# Antibody variants against Pseudomonas aeruginosa acylphosphatase

The target is acylphosphatase from Pseudomonas aeruginosa, a small enzyme that hydrolyses acyl phosphates. The site spans its C-terminal stretch, neighbouring strands and loops, and one side of a helix.

Target sequence: MARICLHAYVGGRVQGVGFRQATREEADRLELDGWVRNLDDGRVEVVWEGEEDRAKALERWLGRGPRHAEVSAVEVEQMPLQGIAGFVVRR

Starting antibody Fv: VH: EVQLVQSGAEVKKPGESLKISCKGSGYILADLFFGWVRQMPGKGLEWMGIIAPRNSRTRYSPSFQGQVTISADKSITTAYLQWSSLKASDTAMYYCARADGSRGPGLFDLWGQGTLVTVSS VL: DIVMTQTPLSSPVTLGQPASISCRSSQSLYVLLRPPELSWLQQRPGQPPRLLIYEVSNRASGVPDRFSGSGAGTDFTLKISRVEAEDVGVYYCMQSTQVPPTFGGGTKVEIK

Predicted starting complex, target first:
Amino acid sequence: MARICLHAYVGGRVQGVGFRQATREEADRLELDGWVRNLDDGRVEVVWEGEEDRAKALERWLGRGPRHAEVSAVEVEQMPLQGIAGFVVRR
Amino acid sequence: EVQLVQSGAEVKKPGESLKISCKGSGYILADLFFGWVRQMPGKGLEWMGIIAPRNSRTRYSPSFQGQVTISADKSITTAYLQWSSLKASDTAMYYCARADGSRGPGLFDLWGQGTLVTVSS
Amino acid sequence: DIVMTQTPLSSPVTLGQPASISCRSSQSLYVLLRPPELSWLQQRPGQPPRLLIYEVSNRASGVPDRFSGSGAGTDFTLKISRVEAEDVGVYYCMQSTQVPPTFGGGTKVEIK
């Protein structure tokens, strides 16, 4: 199965609503590796890698986010595999 | 304050099994990874693999895949390195190391004291 | 695998004089939107490795400012501005940008 790595910026009301923790939980469920962090400009940045269908499932989930989030934009690009084991909340 | 304490030195014969441990004490990060690194006598460092105790997911170096088993017990903050059948070429110092995932899961900022494994007939 | 090549293999240095260690990777360590994951470790005689520098140029906690790192792409350097007796040991570069993480072969710093 092909592994891919995706990188996204998530905009909207996405900080202070449990977004990072929810992303980690969803990534764990999908068996994806990577990280999520808050940016100073109010966006959330996510890098994730794993099996292609599962990676695309997290991309779709980011468009929704947790129930308290209001996602207005998800800007996604593919990038080289990072070789991460596990999914973490970054600083 | 924060320490990784490894199990003691081992002297074994070829064909024997072995499981060595690395216990974290003090404050341990929620996004913790344990890594194992081999240093053969007089040689440099070799990355063997890592484990995330939170979900038990592991990654191995291709050179060590199928040669060892890395595991963890989250409840006691302990990682393990295990051989089912030791070879003389397994004689080495084995270090465990911690990666703070928030800085990057490959960044080893804390190292255990090492466990010397000697395998000879 | 990315091969990390260190030079020199041995660096005998007079106390108080500078030392410079080179690390060259077989592929670019470029990482999108972040510094390369290139680290320097110190292993004093009889001791485990210790993190000195991470992300090319950031000193780890407790590391004296006489240690500095620099570089980009495939070429990276660790400098010790004035070598002290406690700096004797073997220094390793390590890339963790791609799996598997790989180490340089080591550079022994010793007092002559």

Every structure and binding outcome here comes from prediction, not measurement. The prefixes H: and L: mark the binder's heavy and light chains, target residues have no prefix, and numbering is sequential along each chain. Each candidate is made from, and compared with, the template: the best design so far, which changes only when a candidate beats it.

## Arginine in place of L:Gln98

With arginine in place of L:Gln98, how does binding compare with the template's?

Prediction: The candidate binds worse. The CDR-L3 glutamine only grazes Gln82. With arginine the complex cannot be placed reliably, so contacts offer no explanation.

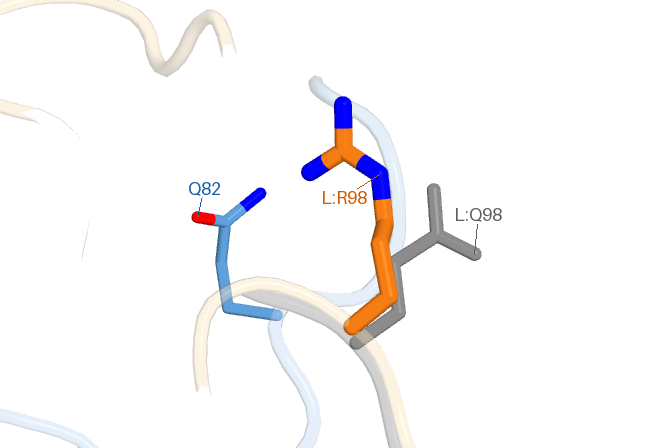
Arginine (orange) in place of L:Gln98 (gray), with the target's Gln82 in blue. Throughout, dashed lines are the polar contacts of just the one model drawn; only those that persist from model to model count as bonds in the text.

## Tyrosine in place of H:Arg54

In the model, does tyrosine in place of H:Arg54 tighten or loosen the complex?

Prediction: It loosens it greatly. This CDR-H2 arginine forms a salt bridge with Asp28, hydrogen-bonds to the Phe87 backbone and lies against Arg24 despite their shared charge. The candidate has no dependable pose, but neutral tyrosine cannot keep the salt bridge, a likely cost.

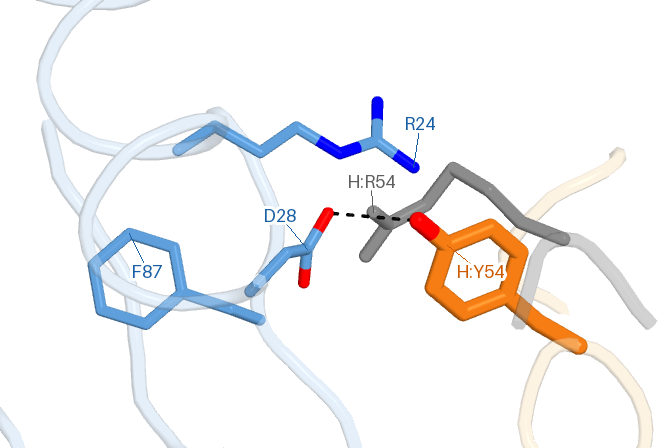
Tyrosine in place of H:Arg54, with Arg24, Asp28 and Phe87.

## Lysine in place of H:Asp31

With lysine in place of H:Asp31, is binding tightened or loosened?

Prediction: Much loosened, by the look of it. The CDR-H1 aspartate pairs with Arg24, rests on Val88 and hydrogen-bonds to the Val89 backbone. Lysine's placement is uncertain, though reversing the charge probably turns attraction to Arg24 into repulsion.

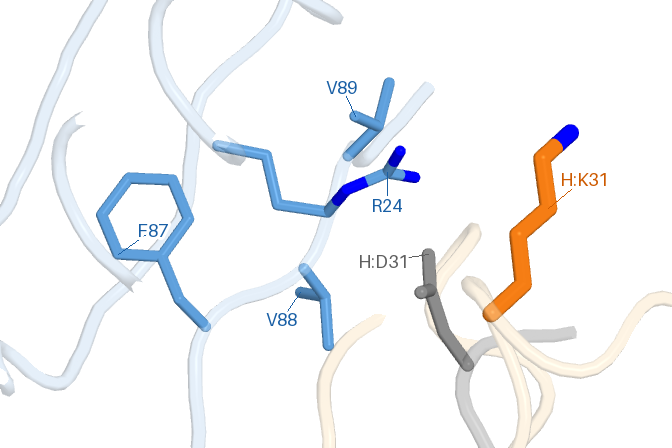
Lysine in place of H:Asp31, with Arg24, Val88 and Val89.

## Tyrosine in place of L:Pro101

Is the candidate with tyrosine in place of L:Pro101 expected to bind more strongly?

Prediction: Yes, far more strongly, and it becomes the template. The CDR-L3 proline has no consistent target contact. Tyrosine brushes Ala85, while H:Arg57 gains a hydrogen bond to the Glu31 backbone. These modest changes hardly explain so large a gain; the ring may help support the binding loops.

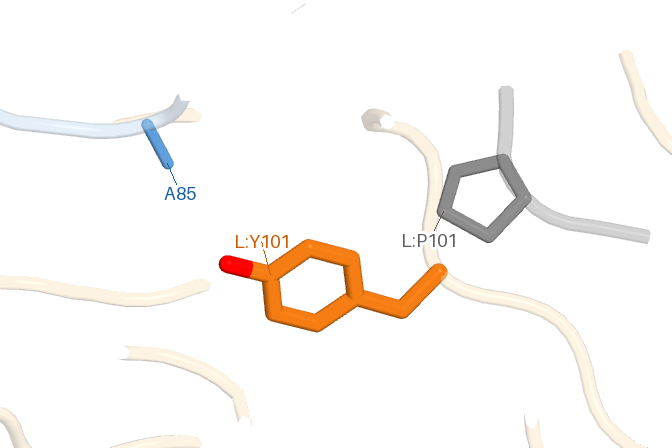
Tyrosine in place of L:Pro101, with Ala85.

## Arginine in place of L:Gln98, alongside L:Tyr101

Up, down or flat: how does arginine in place of L:Gln98 affect binding on this template?

Prediction: Flat. Glutamine now sits against Gly83, and arginine exchanges that contact for hydrogen bonds to the backbones of Leu81 and Gln82, apparently an even trade. The same replacement hurts the starting design, so its effect depends on its surroundings.

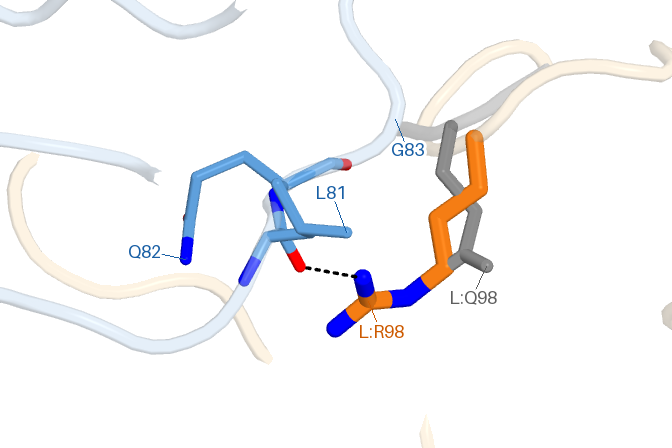
Arginine in place of L:Gln98, with Leu81, Gln82 and Gly83.

## Glutamine in place of H:Gly104

With glutamine in place of H:Gly104, how does the binder compare with the template?

Prediction: It binds worse. The CDR-H3 glycine lightly touches Arg90, whereas glutamine finds no lasting partner. H:Pro105 takes over contact with Val88 from H:Asp31, and L:Leu33 settles against His7 and Trp35. The shifts suggest that a side chain here disturbs the fit.

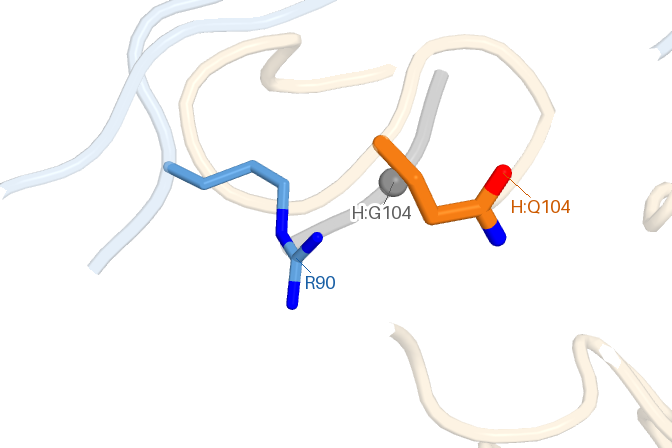
Glutamine in place of H:Gly104, with Arg90.

## Isoleucine in place of L:Arg34

Does isoleucine in place of L:Arg34 tighten or loosen the modelled complex?

Prediction: Neither. The CDR-L1 arginine lies near the likewise positive Arg90. Isoleucine removes that charge and nestles against Trp35 and Arg90, yet the seemingly better chemistry brings no clear benefit.

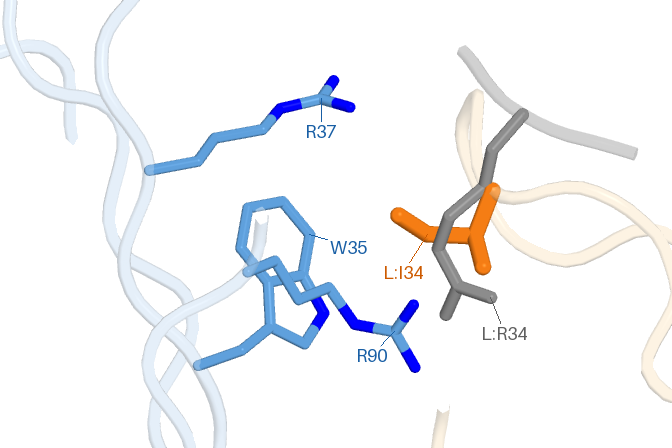
Isoleucine in place of L:Arg34, with Trp35, Arg37 and Arg90.

## Methionine in place of H:Asp31

With methionine in place of H:Asp31, is binding tightened or loosened?

Prediction: Greatly loosened, it seems. Methionine gives up the Arg24 salt bridge and the Val88 packing, and merely skims Val89. A new hydrogen bond from the L:Leu33 backbone to Arg37 does not compensate. Since neutral and positive replacements both fare badly, the negative charge probably matters.

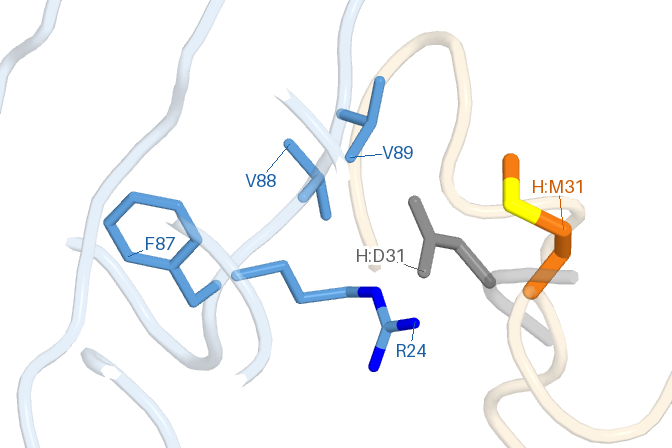
Methionine in place of H:Asp31, with Arg24, Val88 and Val89.

## Glutamate in place of H:Gly104

Is the candidate with glutamate in place of H:Gly104 predicted to bind more strongly?

Prediction: No, it appears weaker. Like glycine, glutamate only grazes Arg90, and the salt bridge from L:Glu37 to Arg90 is lost. Packing around Val88, His7 and Trp35 shifts as it does with glutamine, suggesting that the loop needs glycine's small size or flexibility.

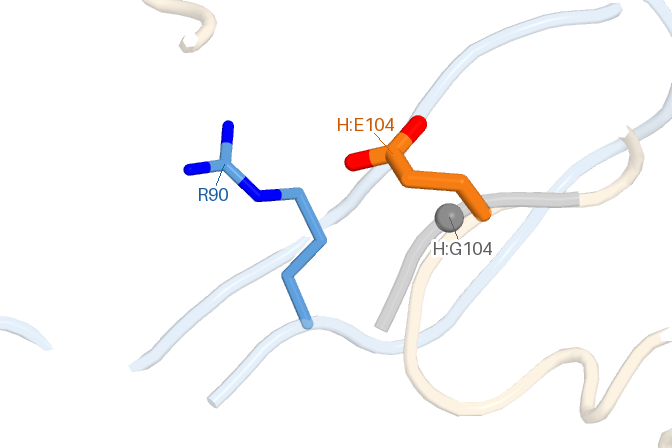
Glutamate in place of H:Gly104, with Arg90.

## Methionine in place of L:Leu32

Up, down or flat: what does methionine in place of L:Leu32 do to binding?

Prediction: Flat. This CDR-L1 leucine has just a glancing contact with His7, so there is probably little to lose when methionine holds none. Elsewhere H:Ser102 meets Arg91, and L:Leu33 meets His7 and Trp35, without net gain.

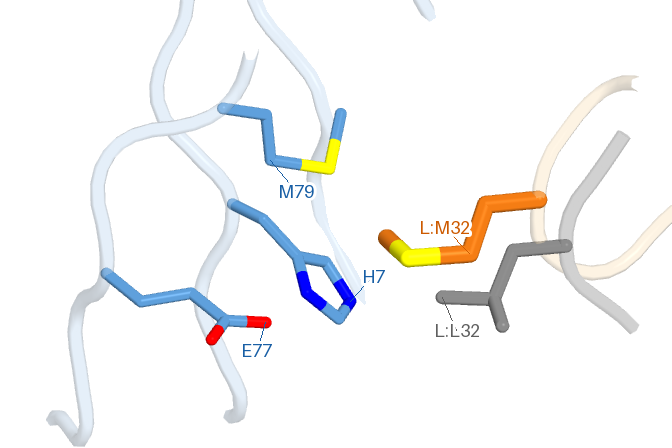
Methionine in place of L:Leu32, with His7, Glu77 and Met79.

## Aspartate in place of L:Leu33

With aspartate in place of L:Leu33, how does binding compare with the template's?

Prediction: The candidate binds better and becomes the template. The CDR-L1 leucine makes only faint contact with Tyr9, Arg37 and Glu45. Aspartate forms a salt bridge with Arg37, while L:Leu32 packs against His7 and L:Arg34 against Trp35. Together these plausibly outweigh the like charges now close together: the aspartate near Glu45, and L:Arg34 near Arg37.

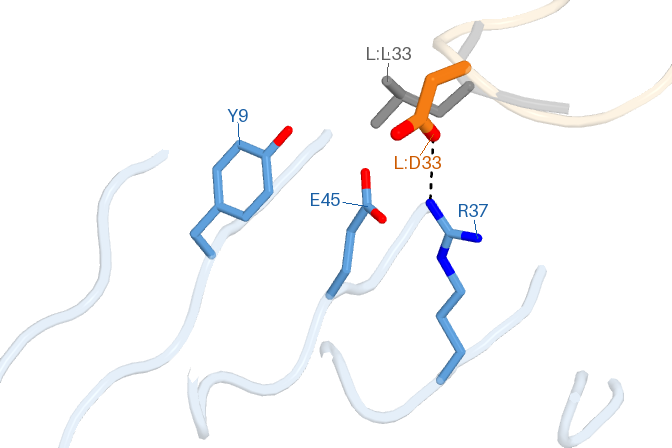
Aspartate in place of L:Leu33, with Tyr9, Arg37 and Glu45.

## Histidine in place of H:Arg57

In the model, does histidine in place of H:Arg57 tighten or loosen the complex?

Prediction: It loosens it. The CDR-H2 arginine forms a salt bridge with Asp33, leans on Glu31 and hydrogen-bonds to the backbones of Glu31 and Leu32. Histidine hydrogen-bonds to Asp33 and the Gly86 backbone and rests on Gly86. Shorter and mostly neutral, it seems a poorer match for this acidic patch.

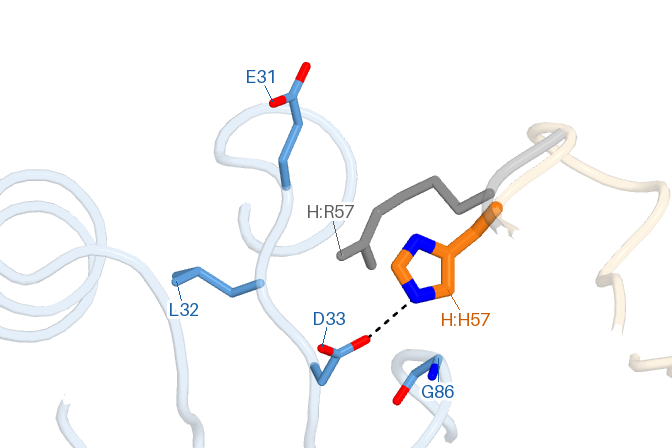
Histidine in place of H:Arg57, with Glu31, Leu32, Asp33 and Gly86.

## Isoleucine in place of H:Phe33

With isoleucine in place of H:Phe33, is binding tightened or loosened?

Prediction: Sharply loosened, by the look of it. The CDR-H1 phenylalanine covers Gly86 and Val88, while isoleucine keeps no stable contact. Glycine leaves the backbone open to a flat ring, so shape and reach probably count as well as hydrophobicity.

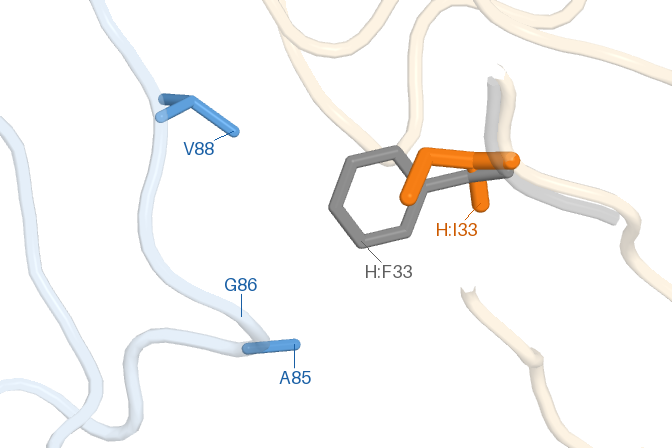
Isoleucine in place of H:Phe33, with Ala85, Gly86 and Val88.

## Glutamine in place of L:Arg34

Is the candidate with glutamine in place of L:Arg34 expected to bind more strongly?

Prediction: No, it appears comparable. Arginine lies against Trp35 and Arg90, close to the positive charges of Arg37 and Arg90. Glutamine keeps only the Trp35 contact, so reduced repulsion may offset reduced packing.

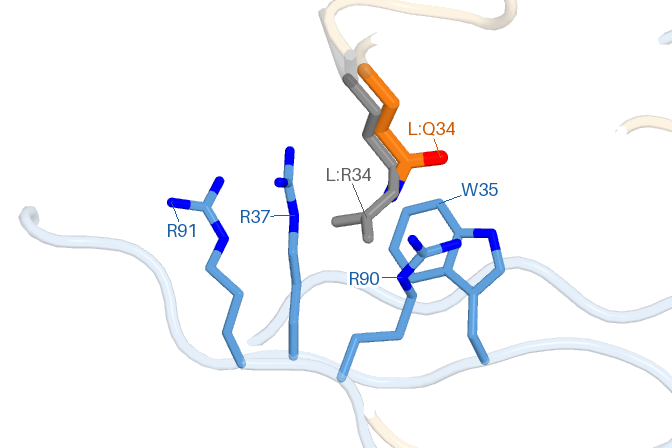
Glutamine in place of L:Arg34, with Trp35, Arg37 and Arg90.

## Leucine in place of H:Ala52

Up, down or flat: how does leucine in place of H:Ala52 affect binding?

Prediction: Up, and this candidate becomes the template. The CDR-H2 alanine has no regular target contact, while leucine just reaches Gly86 and Phe87. H:Asp31 gains a hydrogen bond to the Val89 backbone, H:Phe33 extends onto Ala85, and H:Asp100 pairs with Arg91. In exchange, H:Arg57 loses its bonds to the Glu31 and Leu32 backbones, and L:Asp33 its bridge to Arg37. The added bulk may seat the binder better along the C-terminal stretch.

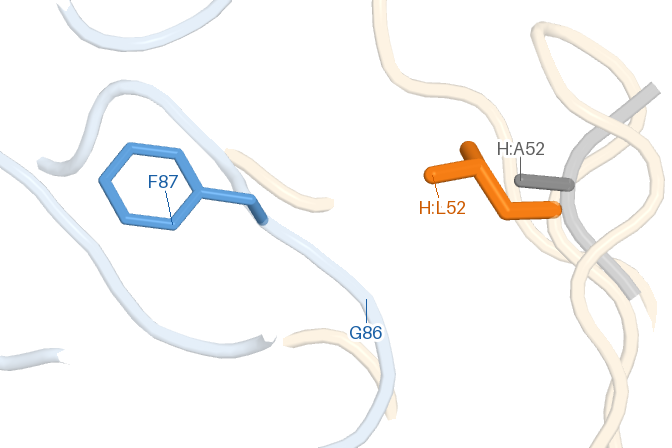
Leucine in place of H:Ala52, with Gly86 and Phe87.

## Tryptophan in place of H:Arg59

With tryptophan in place of H:Arg59, how does the binder compare with the template?

Prediction: It binds comparably. This CDR-H2 arginine pairs with Asp33, hydrogen-bonds to the Ile84 backbone and rests on Ala85, but sits near the positive Arg3. Tryptophan covers Ala85 and Gly86, as H:Phe33 loses its packing with Gly86 and H:Arg57 with Glu31. New packing and less repulsion may balance the losses.

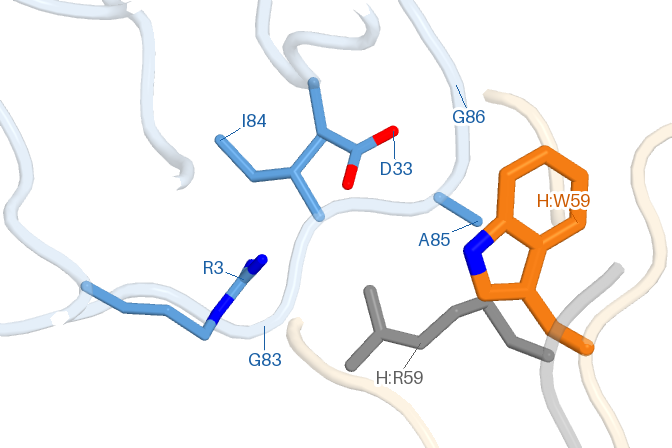
Tryptophan in place of H:Arg59, with Arg3, Asp33, Ile84, Ala85 and Gly86.

## Glutamine in place of H:Arg54

Does glutamine in place of H:Arg54 tighten or loosen the modelled complex?

Prediction: It loosens it. Glutamine retains none of arginine's contacts with Asp28, Phe87 or Arg24, and H:Asp31 loses its bond to Val89, although H:Arg57 regains its two bonds to the target backbone. As with tyrosine, the missing long, positive side chain is the likely cause.

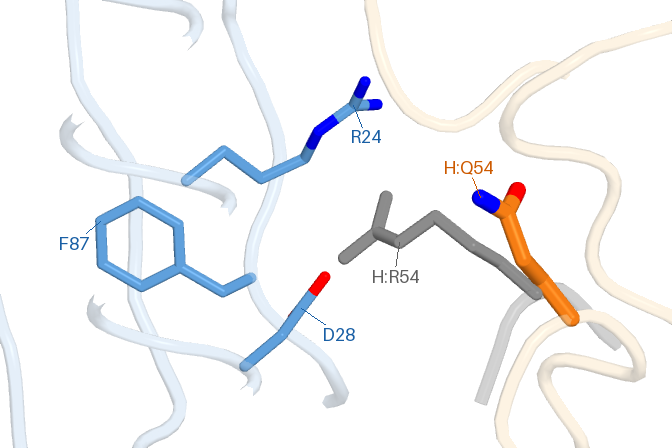
Glutamine in place of H:Arg54, with Arg24, Asp28 and Phe87.

## Leucine in place of H:Arg59

With leucine in place of H:Arg59, is binding tightened or loosened?

Prediction: Seemingly neither. Leucine keeps the Ala85 contact but drops the links to Asp33 and Ile84. H:Pro105 also meets Ala85, while H:Arg57 leaves Glu31 and nears Arg3. Arginine, tryptophan and leucine all lie against Ala85, which may be enough here.

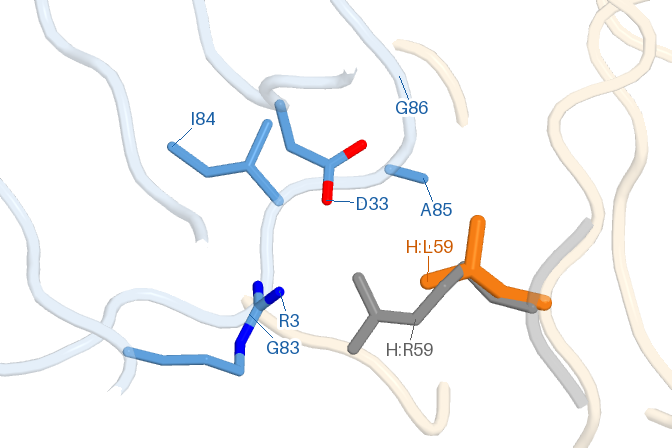
Leucine in place of H:Arg59, with Arg3, Asp33, Ile84 and Ala85.

## The resulting design

The best design carries tyrosine in place of L:Pro101, aspartate in place of L:Leu33 and leucine in place of H:Ala52. It is predicted to bind far better than the start, with a confidently modelled interface.

Final sequence: VH: EVQLVQSGAEVKKPGESLKISCKGSGYILADLFFGWVRQMPGKGLEWMGIILPRNSRTRYSPSFQGQVTISADKSITTAYLQWSSLKASDTAMYYCARADGSRGPGLFDLWGQGTLVTVSS VL: DIVMTQTPLSSPVTLGQPASISCRSSQSLYVLDRPPELSWLQQRPGQPPRLLIYEVSNRASGVPDRFSGSGAGTDFTLKISRVEAEDVGVYYCMQSTQVPYTFGGGTKVEIK

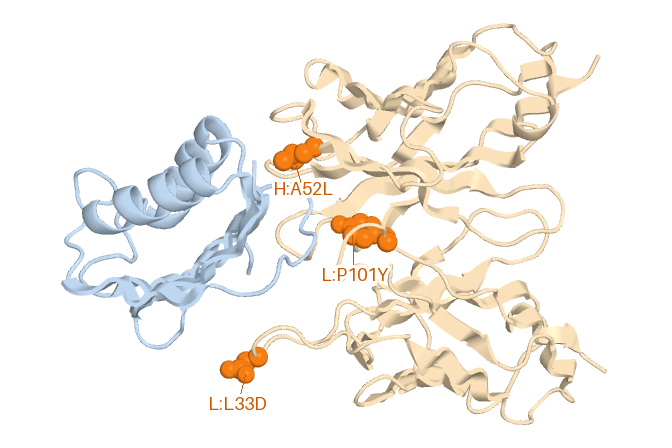
The whole final complex, with the target pale blue, the binder pale orange and side chains that differ from the start as orange spheres.

## What does this target want from a binder?

The predictions favor matched charges around an aromatic contact, all on the heavy chain. They call for aspartate at H:31 facing Arg24, arginines at H:54 and H:57 facing Asp28 and Asp33, and phenylalanine at H:33 over Ala85, Gly86 and Val88.

They also favor larger side chains where small ones fall short of the C-terminal stretch: tyrosine at L:101 above all, and leucine at H:52, though each touches the target only lightly when introduced. Aspartate is preferred to leucine at L:33, even if its salt bridge is absent from the final model.

L:32, L:34 and H:59 tolerate the replacements tried without predicted gain, and arginine at L:98 is neutral at best. The models argue against removing or reversing the key charges, trading the ring at H:33 for a smaller branched side chain, or putting a long polar side chain in place of H:Gly104.